The surface this antibody covered was a largely helical face of Carrier domain-containing protein, from a Bacteroidota bacterium: a hydrophobic patch with acidic residues on either side.

Here is the target: MSDKLKIEEALFAYVKENTYKETDSLTADTMLFVEGIFDSMGFALLLDHLEEAFGVSPDDDDLVEENFESINAIVAFIEKKRLSDS

And here is the starting Fv: VH: EVQLVESGGDLVKPGGSLKLSCAASGFTFSSYDMSWVRQTPDKRLEWVATIRARTGSKYYPDTVKGRFTISRDNAKNTLYLQMSSLKSEDTAMYYCTRSDFYSPEPTWAFDYWGQGTSVTVSS VL: NIMMTQSPSSLAVSAGEKVTMNCKSSQSLSGFQAYAYSIAWYQQKPGQSPKLLIYWVSNRYSGVPDRFTGSGSGTDFTLTISSVQTEDLAVYYCHQQTILGRSTFGGGTKLEIK

Every structure and binding effect you'll meet was computed, not measured. HC and LC mark the binder's heavy and light chains, and numbering runs sequentially along each chain.

The first mutant combined LC Y35R and LC L100F. Think of the pair as a large predicted downgrade to binding. The tyrosine had rested on target F33 and D39, and the leucine on target D59 and L63. The mutant could not be placed reliably, so contacts could not tell us which substitution mattered.

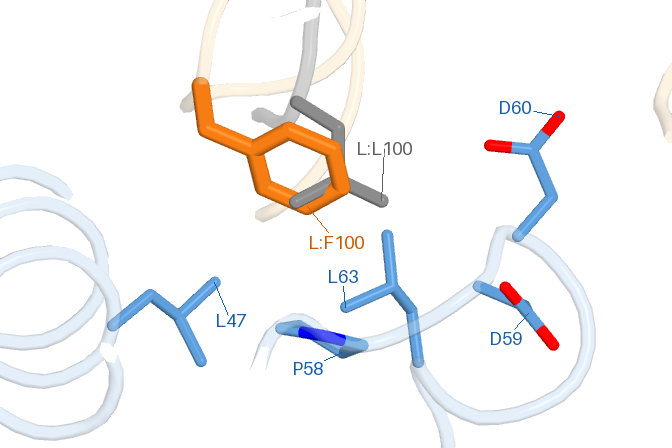
LC L100F, old side chain gray and new orange, with target L47, P58, D59, D60 and L63 in blue. Dashes in these pictures mark polar contacts in a single prediction; the text goes by what most predictions agree on, which may be fewer bonds.

If HC F101S was made instead, binding was likely to be comparable. Both side chains only grazed target M41, suggesting that the ring contributed little. The starting design stayed.

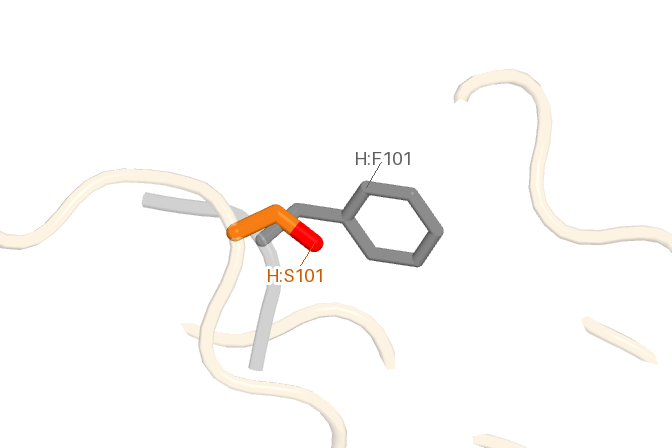
HC F101S, with no target residue near enough to draw.

Against the target, HC S57R made for a better predicted binder. In CDR-H2, serine had hydrogen-bonded to target E51. Arginine lay against that glutamate, formed a salt bridge with it and hydrogen-bonded to target S57. Its reach and positive charge seemed to suit this acidic edge, although HC R52 lost its bridge to target D48. This became the best design so far.

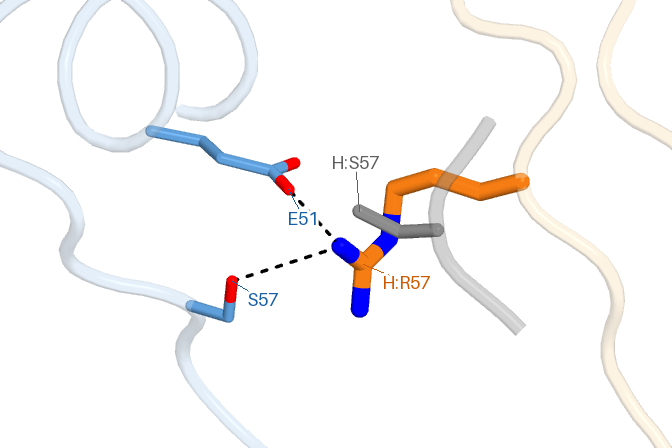
HC S57R with target E51 and S57.

For LC Q33V with LC I99V, the computed change in binding was a decrease. Valine at LC 99 kept isoleucine's contacts with target F43, A44, L47 and L63, but valine at LC 33 lost glutamine's hydrogen bond to the backbone of target L63. That loss was a plausible cause, though never isolated.

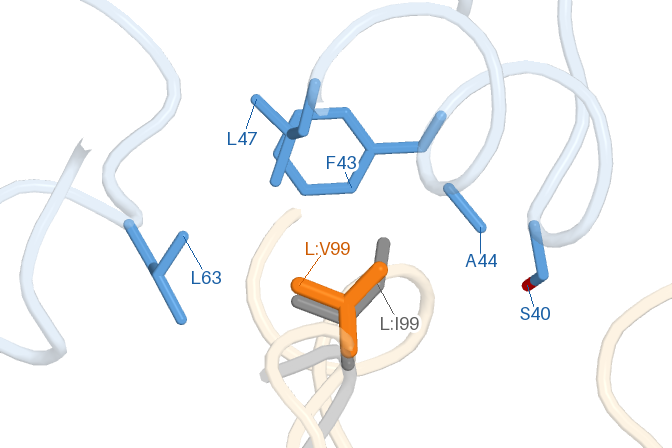
LC I99V with target F43, A44, L47 and L63.

Think of LC L100A with LC R102K, both in CDR-L3, as a steep downgrade in modelled binding. Leucine had covered target D59, D60 and L63, whereas alanine hardly reached the surface. Lysine still touched target D60, but without arginine's salt bridge. Either loss could have contributed.

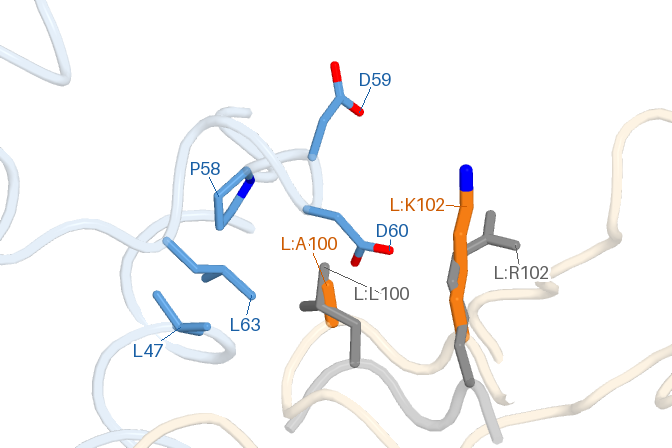
LC L100A and LC R102K with target D59, D60 and L63.

If LC W56F and LC L100M were made, binding was expected to be poorer. The smaller ring gave up a faint contact with target S40, and methionine settled on target P58, leaving leucine's three partners. Hydrophobic character alone may not have been enough there.

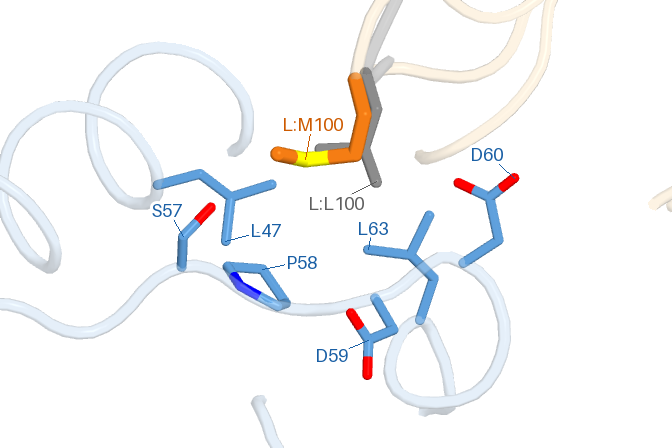
LC L100M with target P58, D59, D60 and L63.

LC T98I with LC L100F made for a far worse predicted binder. Threonine had brushed target D60, while isoleucine leaned on target L63. Phenylalanine left leucine's site for target L47 and P58, and LC I99, between the two substitutions, lost target L63. The added bulk apparently disturbed how the loop sat.

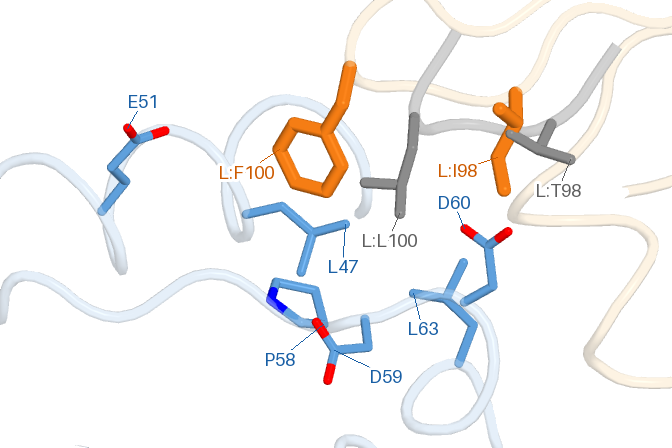
LC T98I and LC L100F with target L47, P58, D60 and L63.

For LC I99L alone, predicted binding went down. Leucine kept target F43, A44 and L47 but lost L63, and farther away HC R54 lost both its salt bridges, though other contacts formed. These side chains are the same size, so the position of the branch probably mattered.

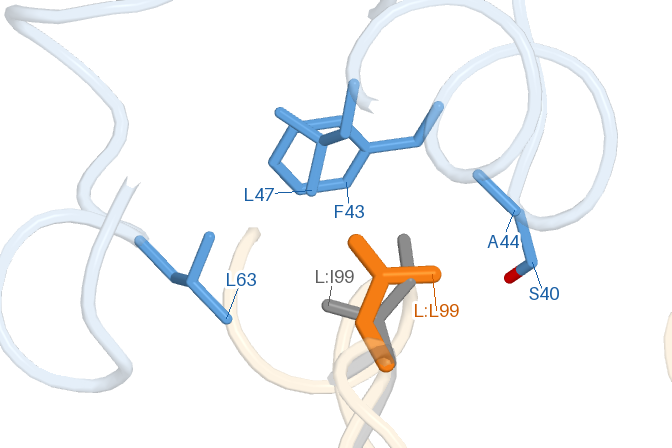
LC I99L with target F43, A44, L47 and L63.

Think of HC R54K as a downgrade to predicted binding. Arginine had lain against target L45 while bridging to D48 and E52; lysine merely skimmed L45. The charge was unchanged, which suggested that arginine's longer reach and broad guanidinium group were what engaged the acids.

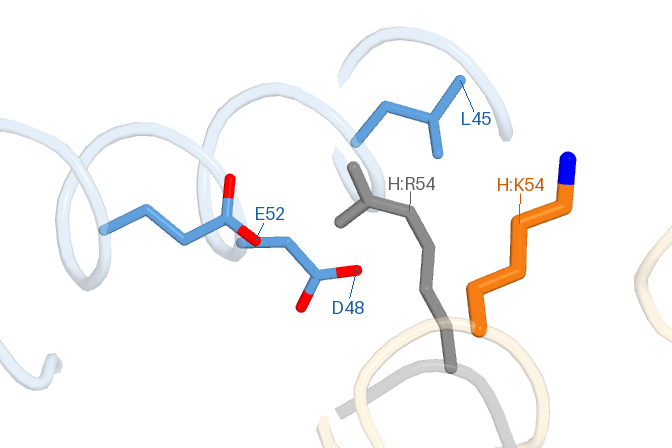
HC R54K with target L45, D48 and E52.

If LC T98S and LC I99V were made, binding was predicted to be better. Serine hydrogen-bonded to target D60, which threonine had only brushed, and valine kept all four of isoleucine's hydrophobic partners. A smaller residue may have presented its hydroxyl more easily, but neither substitution was tried alone. Both joined HC S57R in the best design so far.

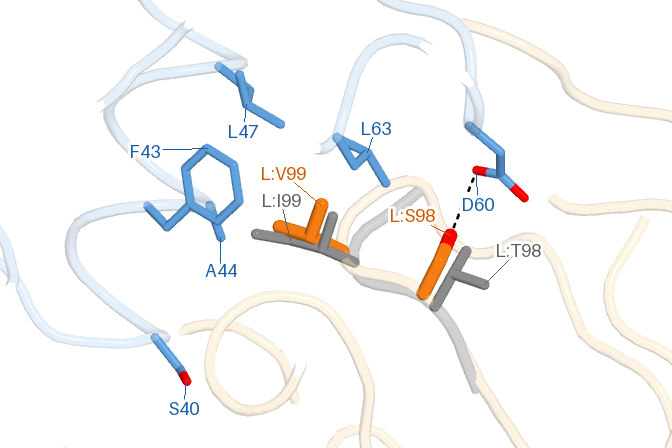
LC T98S and LC I99V with target F43, A44, L47, D60 and L63.

Against the target, LC V99Y with LC L100A made for a much worse modelled binder. Tyrosine gave up target F43, A44 and L63, reaching toward P58 and hydrogen-bonding to E51 and the backbone of L47. Alanine kept only target D59. The antibody shifted, and HC R57 lost its bridge to target E51. New polar contacts apparently could not replace the hydrophobic fit.

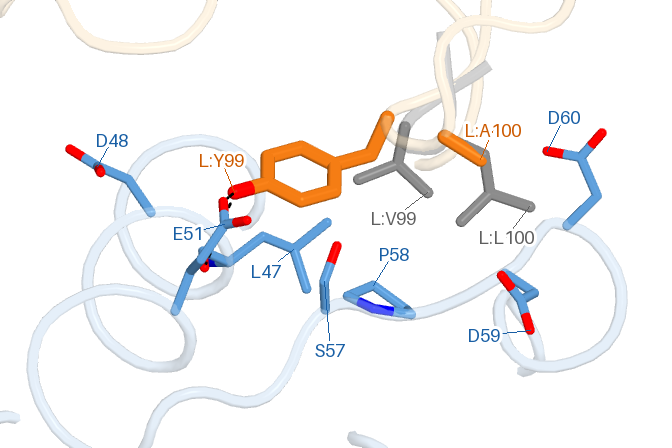
LC V99Y and LC L100A with target L47, E51, P58 and D59, the old binder overlaid on the new pose.

For HC Y102W with LC V99L, there was essentially no change in computed binding. Tryptophan lost tyrosine's hydrogen bond to target D48 but added contact with M41. Leucine held target F43, L47 and L63 while losing A44. Gains and losses may have balanced, and neither substitution was kept.

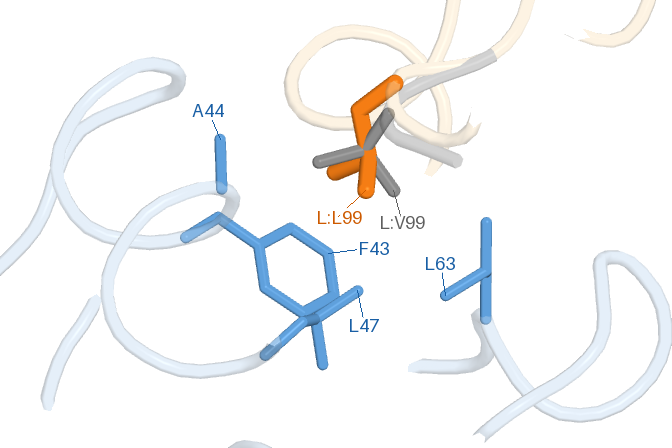
LC V99L with target F43, A44, L47 and L63.

Think of LC L100G as a large downgrade to expected binding. With no side chain, leucine's coverage of target D59, D60 and L63 dwindled to glancing contacts, and HC Y102 also lost its hydrogen bond to target D48. This mutant isolated the leucine's importance, though glycine may have loosened the loop as well as removing contact.

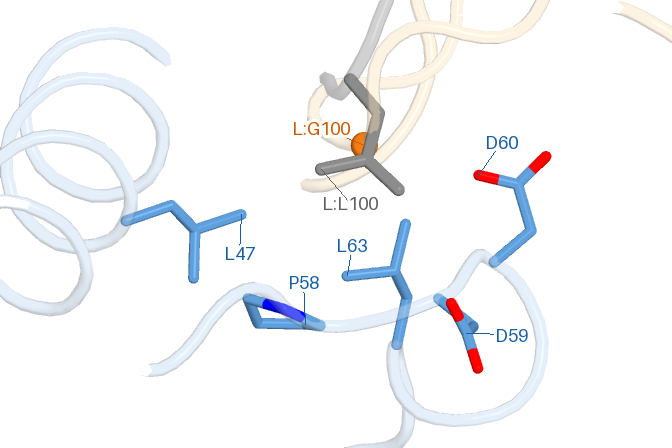
LC L100G with target D59, D60 and L63.

If HC D33F and LC V99I were made, predicted binding improved. Isoleucine touched the same four target residues as valine, and neither residue at HC 33 made lasting contact. Elsewhere, HC T55 gained a hydrogen bond to target E51, while HC R54 lost its bridge to target D48. The contacts did not clearly explain the gain; fuller packing, or one less negative charge near an acidic target, might have helped. Both substitutions were carried forward.

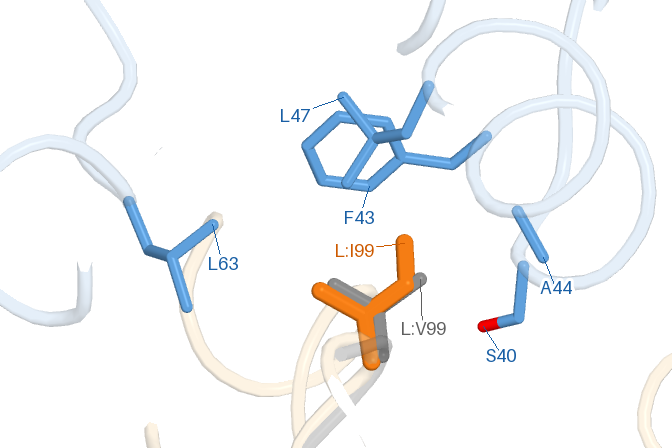
LC V99I with target F43, A44, L47 and L63.

LC S98Y made for a far poorer predicted binder. By now the serine only grazed target D60 and L63. Tyrosine pressed on target L63 and hydrogen-bonded to the backbone of P58, but the antibody moved, and HC T55 lost its contact with target D48 and its bond to E51. The ring was probably too large for the previous arrangement.

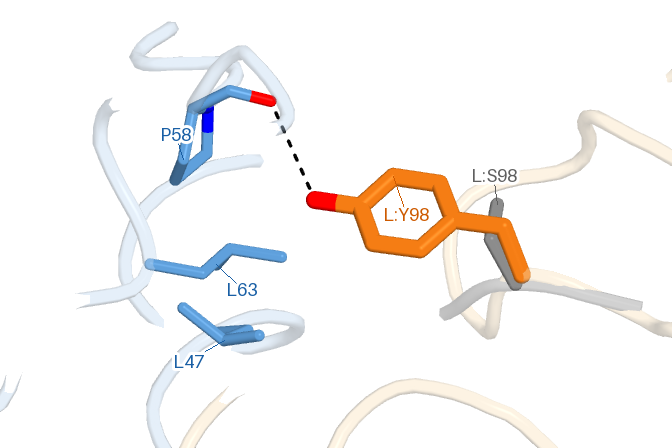
LC S98Y with target L47, P58 and L63, the old binder overlaid on the new pose.

For HC F101W with HC W108Q, computed binding stayed about level. Either ring at HC 101 just skimmed target M41 and A44, while glutamine at HC 108 kept little of tryptophan's contact with target S40. Both CDR-H3 positions seemed peripheral, and the pair was left behind.

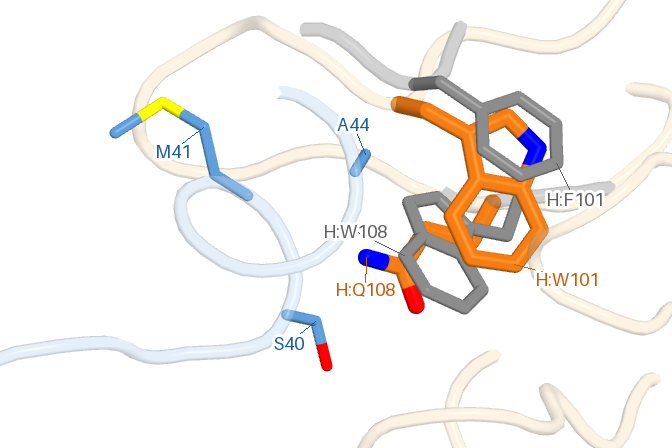
HC F101W and HC W108Q with target S40, M41 and A44.

Think of HC Y102W alone as neutral for predicted binding. Both rings lay on target A44 and L45, and tryptophan rested against D48 where tyrosine had hydrogen-bonded to it. The hydroxyl therefore looked replaceable, but the substitution was not kept.

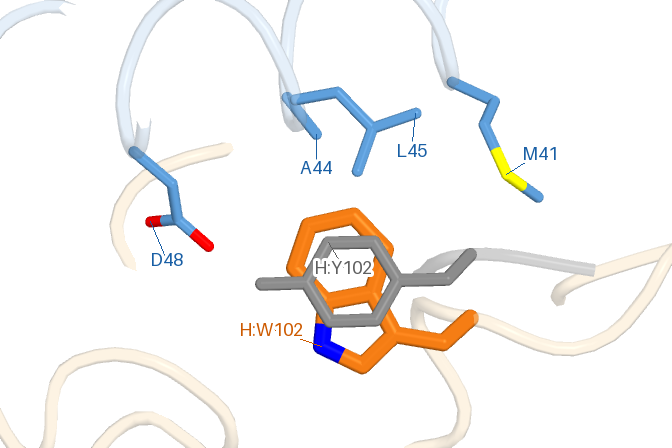
HC Y102W with target M41, A44, L45 and D48.

The best design overall thus carried HC D33F, HC S57R and LC T98S, with LC 99 back at isoleucine. It was predicted to bind far better than the start, with a confidently modelled interface.

Here is its sequence: VH: EVQLVESGGDLVKPGGSLKLSCAASGFTFSSYFMSWVRQTPDKRLEWVATIRARTGRKYYPDTVKGRFTISRDNAKNTLYLQMSSLKSEDTAMYYCTRSDFYSPEPTWAFDYWGQGTSVTVSS VL: NIMMTQSPSSLAVSAGEKVTMNCKSSQSLSGFQAYAYSIAWYQQKPGQSPKLLIYWVSNRYSGVPDRFTGSGSGTDFTLTISSVQTEDLAVYYCHQQSILGRSTFGGGTKLEIK

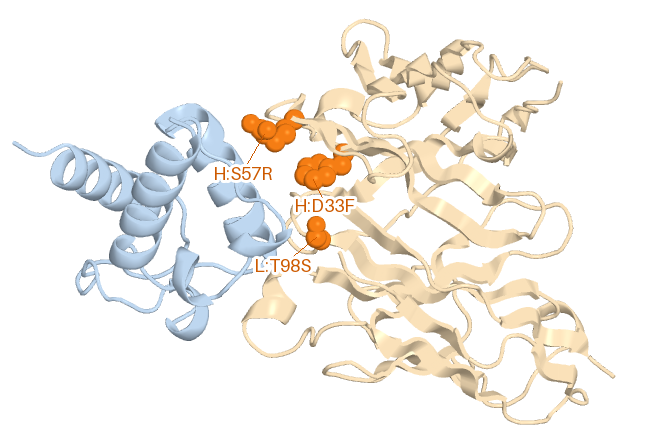
The final complex, target pale blue and binder pale orange, with HC D33F, HC S57R and LC T98S as orange spheres.

So what did this target want? At the centre, the predictions favored branched hydrophobic side chains: LC I99 on target F43, A44, L47 and L63, with valine a workable alternative, and LC L100 across target D59, D60 and L63. Beside them, LC 98 seemed best kept small and polar.

Along the acidic edge, they favored arginine at HC 54 and HC 57, facing target D48, E51 and E52. HC 102 accepted tyrosine or tryptophan. LC Q33, LC Y35 and LC R102 looked worth keeping for their contacts with target L63, F33 and D60, respectively, though each was changed only as part of a pair.

And they argued against bulk at LC 98, tyrosine at LC 99, lysine at HC 54 and replacing LC L100. On this surface, keeping a side chain's charge or size did not guarantee keeping its predicted binding.